The surface covered by the binder lay on two helical stretches of a bacterial GYD family protein. One mixed charged side chains with alanine, phenylalanine and methionine, while the other was rich in leucine, glycine and small polar residues.

Target sequence: MPTYVSLLNWTDQGIRTVKETTKRAKAFHNMAEKMKVKVREIHWTMGRYDVVVVMEAPDDEAVSRLMLGLGTSGNVKSETLRAYSAREMARILEGIP

Starting minibinder, 89 residues: SELLDFVKENEEEFAGKADAVLEQLRQNGIPDTDKNIAEAFYYYALYVFFADLAEEGEEEDEDYEFSEEEIEEVKRLLLRIFKEEMARQ

In silico complex, binder last:
């Protein structure tokens, strides 16, 4: 199943209510499960990004629906990457002429 | 239907998110057609519905299935809420 990495930053609203962040993550995890998205890891991070989420989903649309719902809450903004394992990347490289 | 009733009971809170729906569409480069607004709003409504269930301490998954008819009714209601809010602004 495809892997995705979402990189999140707090909005002004999100940081003002940051004490709710772990409750929000639990809600996100529960919604993801109902949408057939497996959340593998959630990490709160130092540096350019505030939260990193690693997910497995059947396709891009499933992740897009989940991230649209989350973003409308107004607490985070996100960038989502389609990620490839070493095995998947090796297969991609075999397709190069 | 539990999702439809949930939205009806919280119309003011959903109206307050009309601008947020537009902003999400804009940030993701999605045209703000009626169809796209209704869909984005629906996924937000799902998020809030399940977040409320989690807050109430329902730890075991309940199988919530929404018929296509209920989903369309919810989308129509959310779109109406959106349009009424935009008209007030």
């Amino acid at each position: 199943m495809p892997t995705y990495v979402s990189l999140l930053n707090w909005t002004d609203q999100g940081i003002r209510t940051v004490k709710e962040t772990t409750k929000r993550a639990k809600a996100f995890h529960n919604m993801a499960e109902k949408m057939k998205v497996k959340v593998r890891e959630i990490h709160w991070t130092m540096g350019r990004y505030d939260v990193v989420v690693v997910m497995e989903a059947p396709d891009d649309e499933a992740v897009s629906r989940l991230m649209l719902g989350l973003g409308t809450s107004g607490n985070v903004k996100s960038e989502t990457l389609r990620a490839y394992s070493a095995r998947e990347m090796a297969r991609i490289l075999e397709g190069i002429p | 239907s539990e999702l439809l009733d949930f939205v009806k009971e919280n119309e003011e809170e959903f109206a307050g998110k009309a601008d947020a729906v537009l902003e999400q569409l804009r940030q993701n480069g999605i045209p703000d057609t009626d169809k796209n607004i209704a869909e984005a709003f629906y996924y937000y409504a799902l998020y809030v519905f399940f977040a409320d269930l989690a807050e109430e301490g329902e730890e075991e998954d309940e199988d919530y299935e929404f018929s296509e008819e209920e989903i369309e009714e919810v989308k129509r209601l959310l779109l109406r809420i959106f349009k009424e809010e935009m008209a007030r602004q």

On the target, these stretches ran from Glu20 to Met35 and from Ser64 to Ser73, followed by Gly74 in a loop. All structures and binding effects described here were computed, and none is an experimental finding. Each design was compared with the parent sequence, meaning the best one up to that point.

## Design 1: Y47Q

Y47Q replaced a tyrosine in the binder's second helix. Its contacts were unknown, since the starting binder could not be placed reliably on the target. When the substitution went in, predicted affinity fell. Placement remained uncertain, leaving no structural explanation, and Tyr47 stayed.

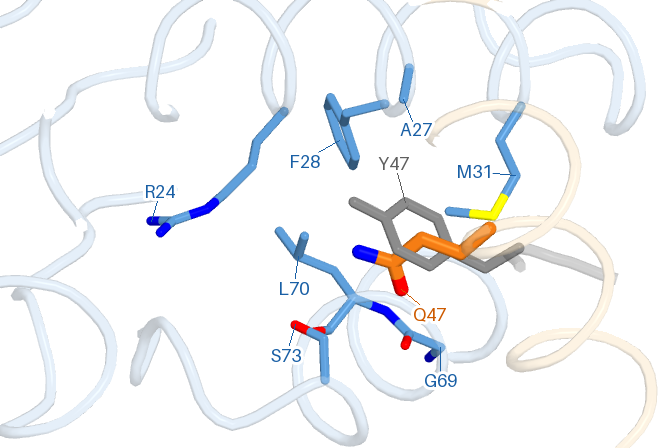
Y47Q is shown near target Ala27, Phe28, Met31 and Leu70, with the old side chain gray, the new one orange and target residues blue. In every panel, a dashed line is a polar contact in that particular model; the text goes by what most predictions agree on, which may be fewer bonds.

## Design 2: Y47R

Y47R put a positive charge at the same position. Judged against the parent sequence, it conferred diminished binding in the prediction and was dropped. Again, no dependable contacts emerged to explain why.

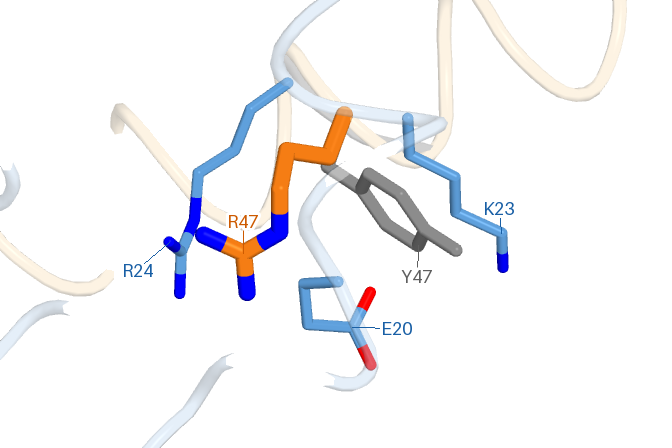
Y47R is shown near target Glu20, Lys23 and Arg24, with the old binder superimposed on the new pose.

## Design 3: A51L

A51L enlarged a second-helix alanine whose contacts were also unresolved. Once the binder took it on, predicted engagement was greatly enhanced. The binder now had a defined position, with Leu51 against target Arg24 and Ala27. Leucine probably reached nonpolar surface that alanine could not, and it was carried forward.

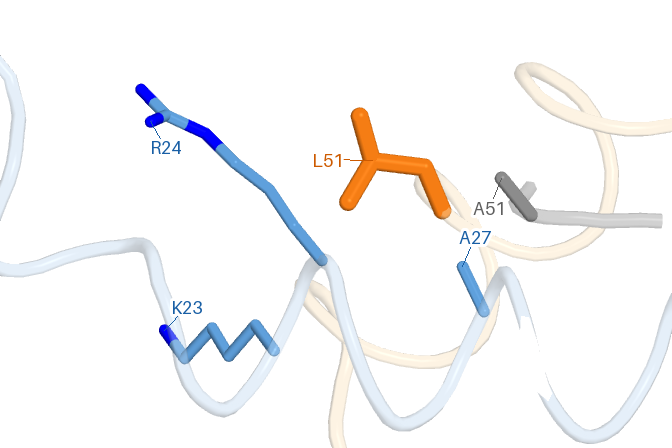
A51L is shown with target Lys23, Arg24 and Ala27.

## Design 4: K17T and F50D

K17T replaced a first-helix lysine that hydrogen-bonded to the backbone of target Ser73. F50D replaced a second-helix ring lying against target Ala27, Asn30, Met31 and Lys34. The variant was predicted to leave the binder far less able to bind, and was discarded. No reliable complex remained. Aspartate may have suited this partly nonpolar patch poorly, but the design could not separate the substitutions.

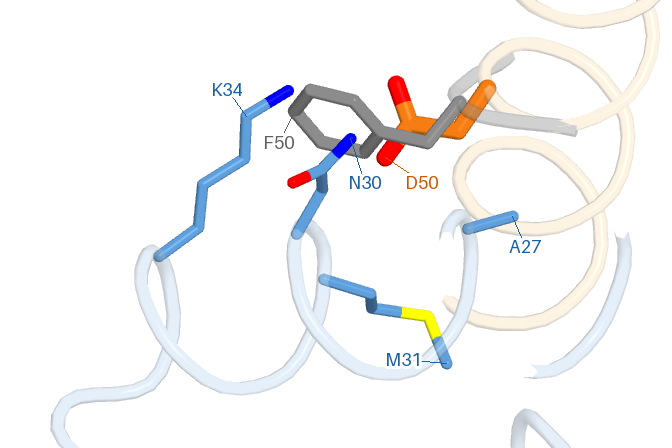
F50D is shown with target Ala27, Asn30, Met31 and Lys34.

## Design 5: Q24H

Q24H altered a first-helix glutamine that touched target Gly71 and Thr72 and hydrogen-bonded to the Gly71 backbone. When histidine went in, computed affinity fell sharply. The binder's placement became uncertain, perhaps because a rigid ring could not mimic glutamine's flexible reach. Gln24 stayed.

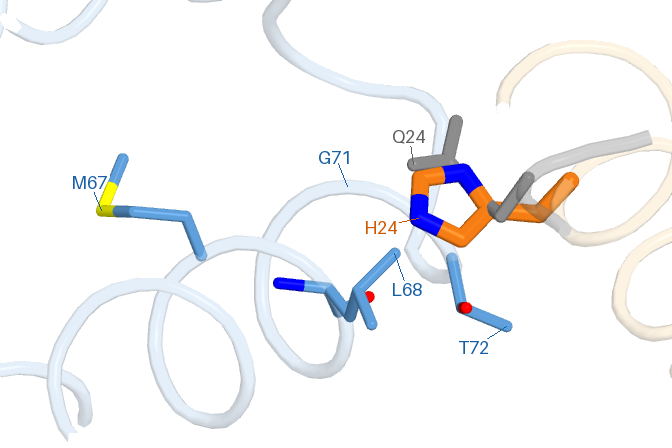
Q24H is shown with target Met67, Leu68, Gly71 and Thr72.

## Design 6: Y47F and F50P

Y47F removed the hydroxyl from a ring nestled against target Ala27, Phe28, Met31, Leu70 and Ser73, while F50P replaced the neighboring ring over target Met31 and Lys34. Against the parent sequence, the pair conferred much weaker predicted binding and was dropped. The complex lost its defined arrangement. Proline may have distorted the second helix, though the hydroxyl's contribution remained unknown.

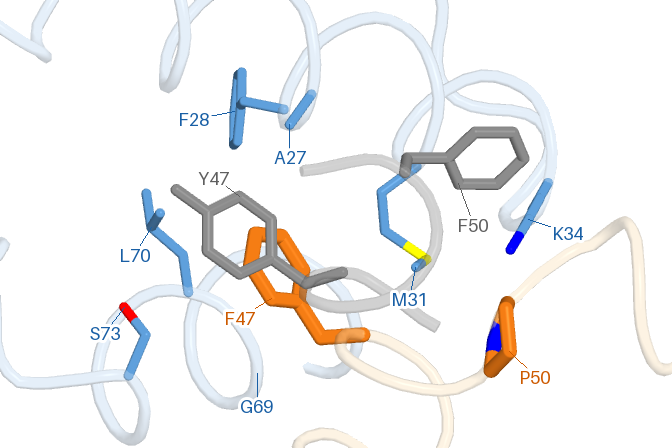
Y47F and F50P are shown with target Ala27, Phe28, Met31, Lys34, Leu70 and Ser73.

## Design 7: N28H

N28H changed a first-helix asparagine resting on target Leu68. With histidine, the binder's modelled engagement was enhanced. His28 touched the same leucine, possibly offering it a broader face, and joined the parent sequence.

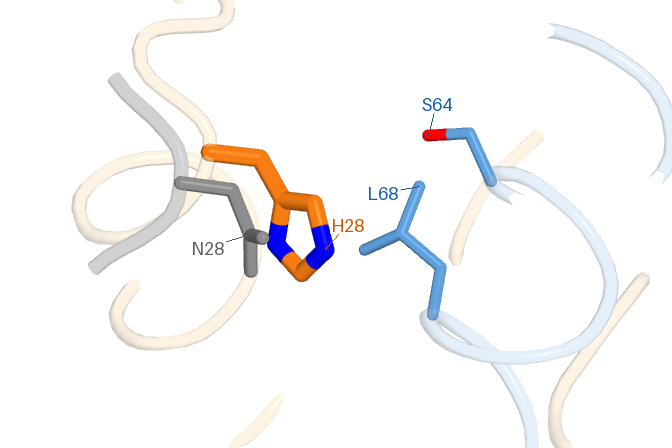
N28H is shown with target Ser64 and Leu68.

## Design 8: V21S

V21S replaced a first-helix valine that only grazed target Thr72. The variant was expected to bind less well and was set aside. Serine made similarly light contact, but binder Tyr43 lost a hydrogen bond to target Arg65, suggesting that valine helped position the binder's helices.

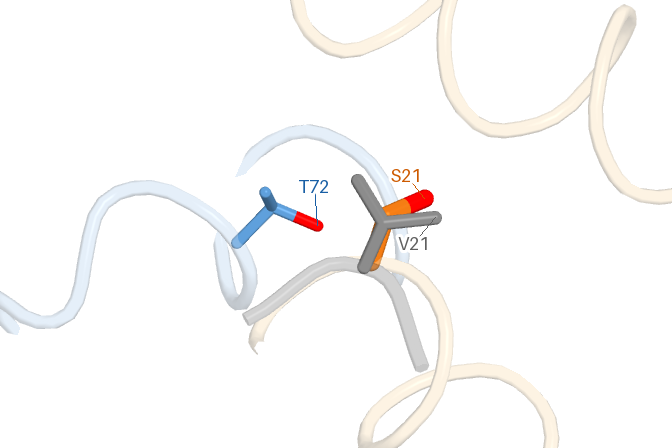
V21S is shown with target Thr72.

## Design 9: Q24T

Q24T shortened the glutamine lying against target Gly71 and Thr72. When threonine went in, predicted affinity dropped steeply. It touched target Leu68 and hydrogen-bonded to Thr72, but left Gly71, and binder Lys17 lost its bond to the Thr72 backbone. Together with Q24H, this suggested that glutamine's length and flexibility mattered, and it was retained.

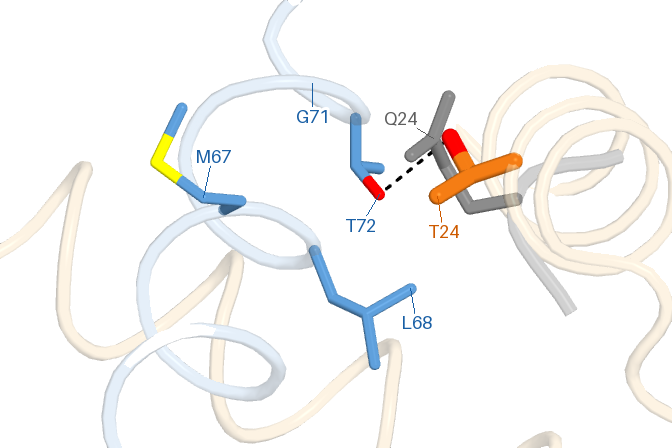
Q24T is shown with target Met67, Leu68, Gly71 and Thr72.

## Design 10: Y44T and A54N

In the second helix, Y44T removed a ring covering target Thr72 and Ser73, and A54N enlarged an alanine that brushed target Lys23 and Lys26. Relative to the parent sequence, they conferred greatly diminished computed binding, and neither was kept. The binder could no longer be placed with confidence. Lost aromatic packing or crowding by asparagine could have been responsible.

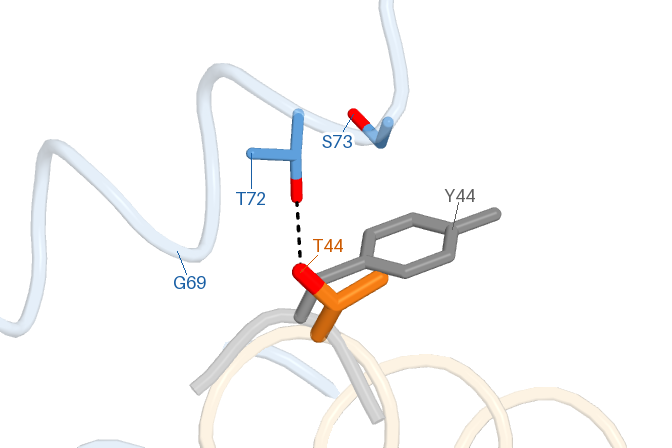
Y44T is shown with target Gly69, Thr72 and Ser73.

## Design 11: L51E

L51E put an acid in place of the leucine on target Arg24 and Ala27. Once the binder took it on, predicted engagement was impaired. Glutamate kept only the Ala27 contact and formed no salt bridge with Arg24. The site apparently preferred nonpolar bulk to a complementary charge, and Leu51 stayed.

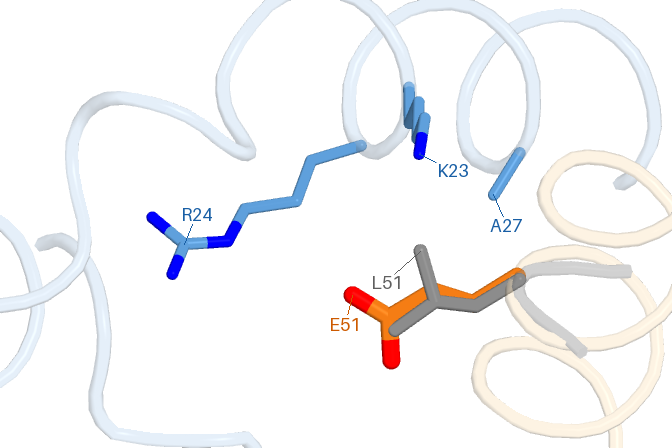
L51E is shown with target Lys23, Arg24 and Ala27.

## Design 12: D5N

D5N neutralized a first-helix aspartate with no lasting target contact. The variant was predicted to leave the binder about as able to bind. Asparagine also stayed clear of the interface and was not adopted.

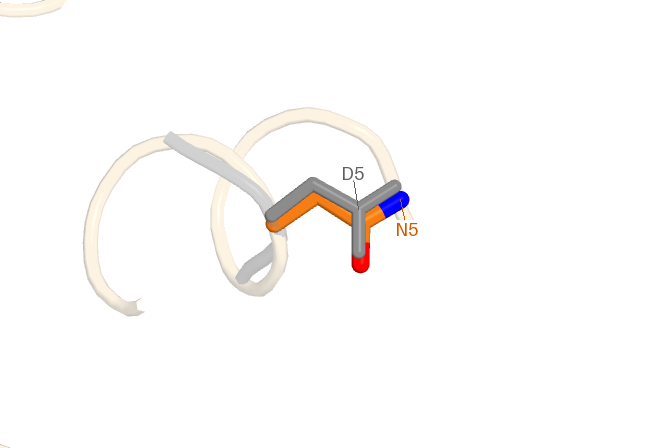
D5N is shown with no target residue close enough to draw.

## Design 13: K35E and E55Q

In the second helix, K35E reversed a charge that had no steady target partner, and E55Q neutralized a glutamate close to target Glu20. When both went in, predicted affinity rose, and both were carried forward. Binder Gln55 hydrogen-bonded to target Glu20, while binder Glu35 found no partner there. Trading repulsion for a hydrogen bond was the likelier cause, although neither substitution was tested alone.

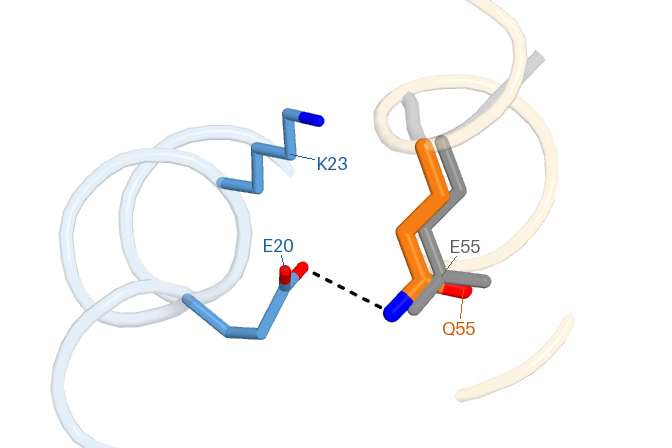
E55Q is shown with target Glu20 and Lys23.

## Design 14: E59D

E59D shortened a binder loop residue that lacked persistent target contact. Judged against the parent sequence, it conferred essentially no change in modelled binding. Aspartate skimmed target Lys26, apparently too lightly to matter, and Glu59 remained in the binder.

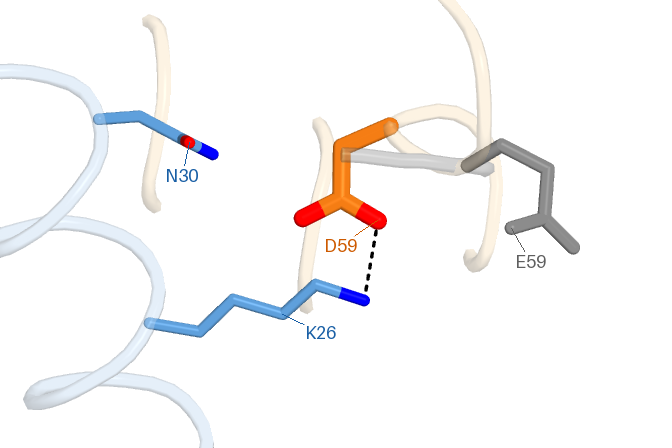
E59D is shown with target Lys26 and Asn30.

## Design 15: E12A

E12A removed a first-helix charge with no stable contact on the target. With this substitution, expected engagement was preserved. Alanine made no contact either, consistent with a position outside the interface, and the parent sequence stood.

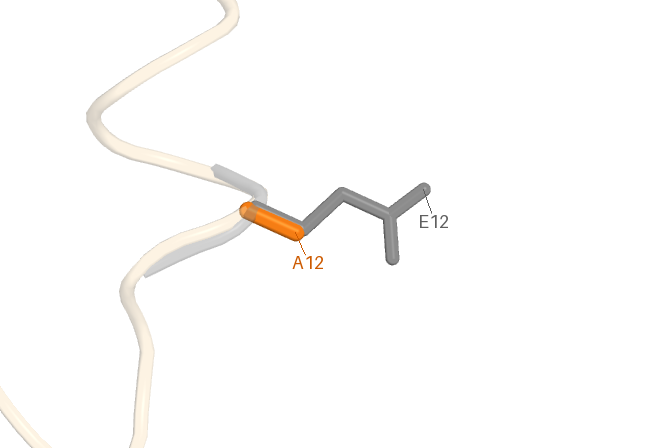
E12A is shown with no target residue within drawing range.

## Design 16: Y44Q and E60G

Y44Q replaced the ring over target Thr72 and Ser73, and E60G removed a loop side chain that grazed target Lys26 and Asn30. The variant was predicted to be much less able to bind and was discarded. Gln44 hydrogen-bonded to target Thr72 but left Ser73, while Gly60 only brushed Lys26. Binder Lys17 also lost its bonds to the target backbone, and binder Leu46 left target Met31. As in design 10, losing the ring was a plausible cause, but it was not isolated.

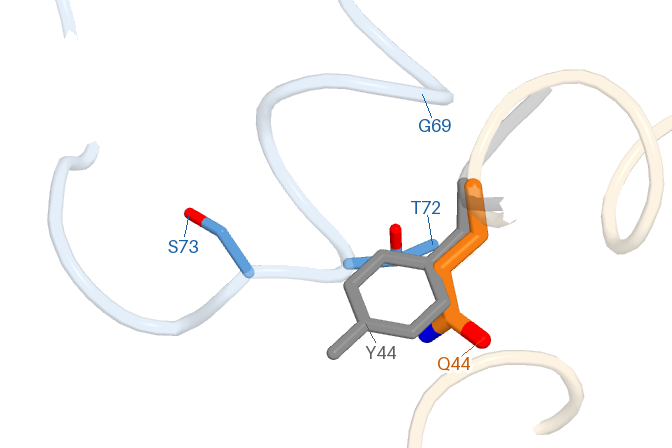
Y44Q is shown with target Gly69, Thr72 and Ser73.

## Design 17: K17T

K17T, now alone, replaced the lysine that hydrogen-bonded to the backbone of target Thr72 and Ser73. When it went in, computed affinity fell, so Lys17 stayed. Threonine made no lasting contact, probably being too short. The milder loss than in design 4 suggested that F50D had added harm there, although the parent sequences differed.

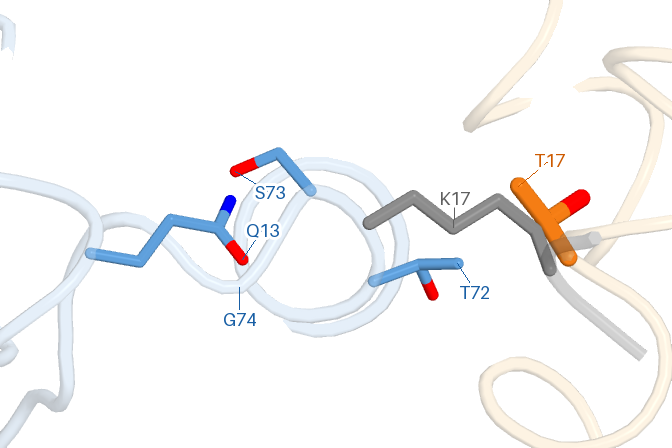
K17T is shown with target Gln13, Thr72, Ser73 and Gly74.

## What the predictions favored

Design 13 was the best overall. It carried N28H, K35E, A51L and E55Q, had a confidently modelled interface, and was predicted to bind far better than the start.

Final sequence: SELLDFVKENEEEFAGKADAVLEQLRQHGIPDTDENIAEAFYYYALYVFFLDLAQEGEEEDEDYEFSEEEIEEVKRLLLRIFKEEMARQ

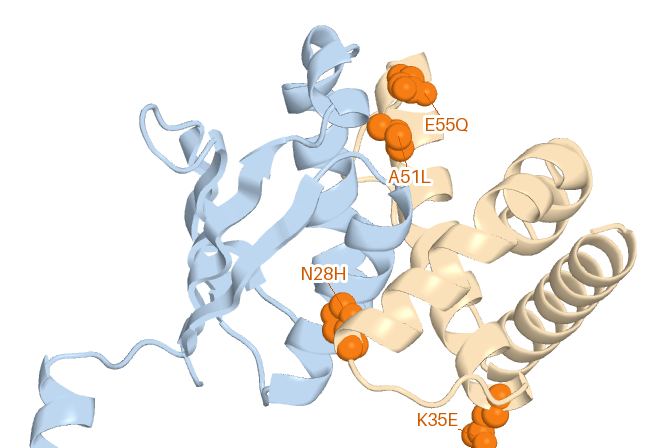
The final complex is shown with the target pale blue, the binder pale orange and side chains that differ from the start as orange spheres.

The predictions favored large nonpolar side chains along the binder's second helix. Leu51, the largest single gain, lay against target Lys23, Arg24 and Ala27, while binder Leu46, Tyr47 and Phe50 gathered around target Met31. Binder Tyr43 rested on target Met35 and Arg65, and binder Tyr44 covered target Thr72 and Ser73.

On the first helix, they favored long polar side chains, Lys17 and Gln24, reaching the end of the target helix around Thr72, with His28 on target Leu68 and valine at binder position 21. At the edges, neutral binder Gln55 met target Glu20. Binder Asp63 formed a salt bridge with target Lys34, which also bonded to the backbone of binder Tyr64, though neither loop position was varied.

The predictions argued against shortening binder Lys17 or Gln24, putting histidine at position 24, or placing an acid at position 51. Every design that removed an aromatic ring at binder position 44, 47 or 50 also fared worse, often alongside another substitution, while lone changes at positions without steady target contact offered no predicted gain.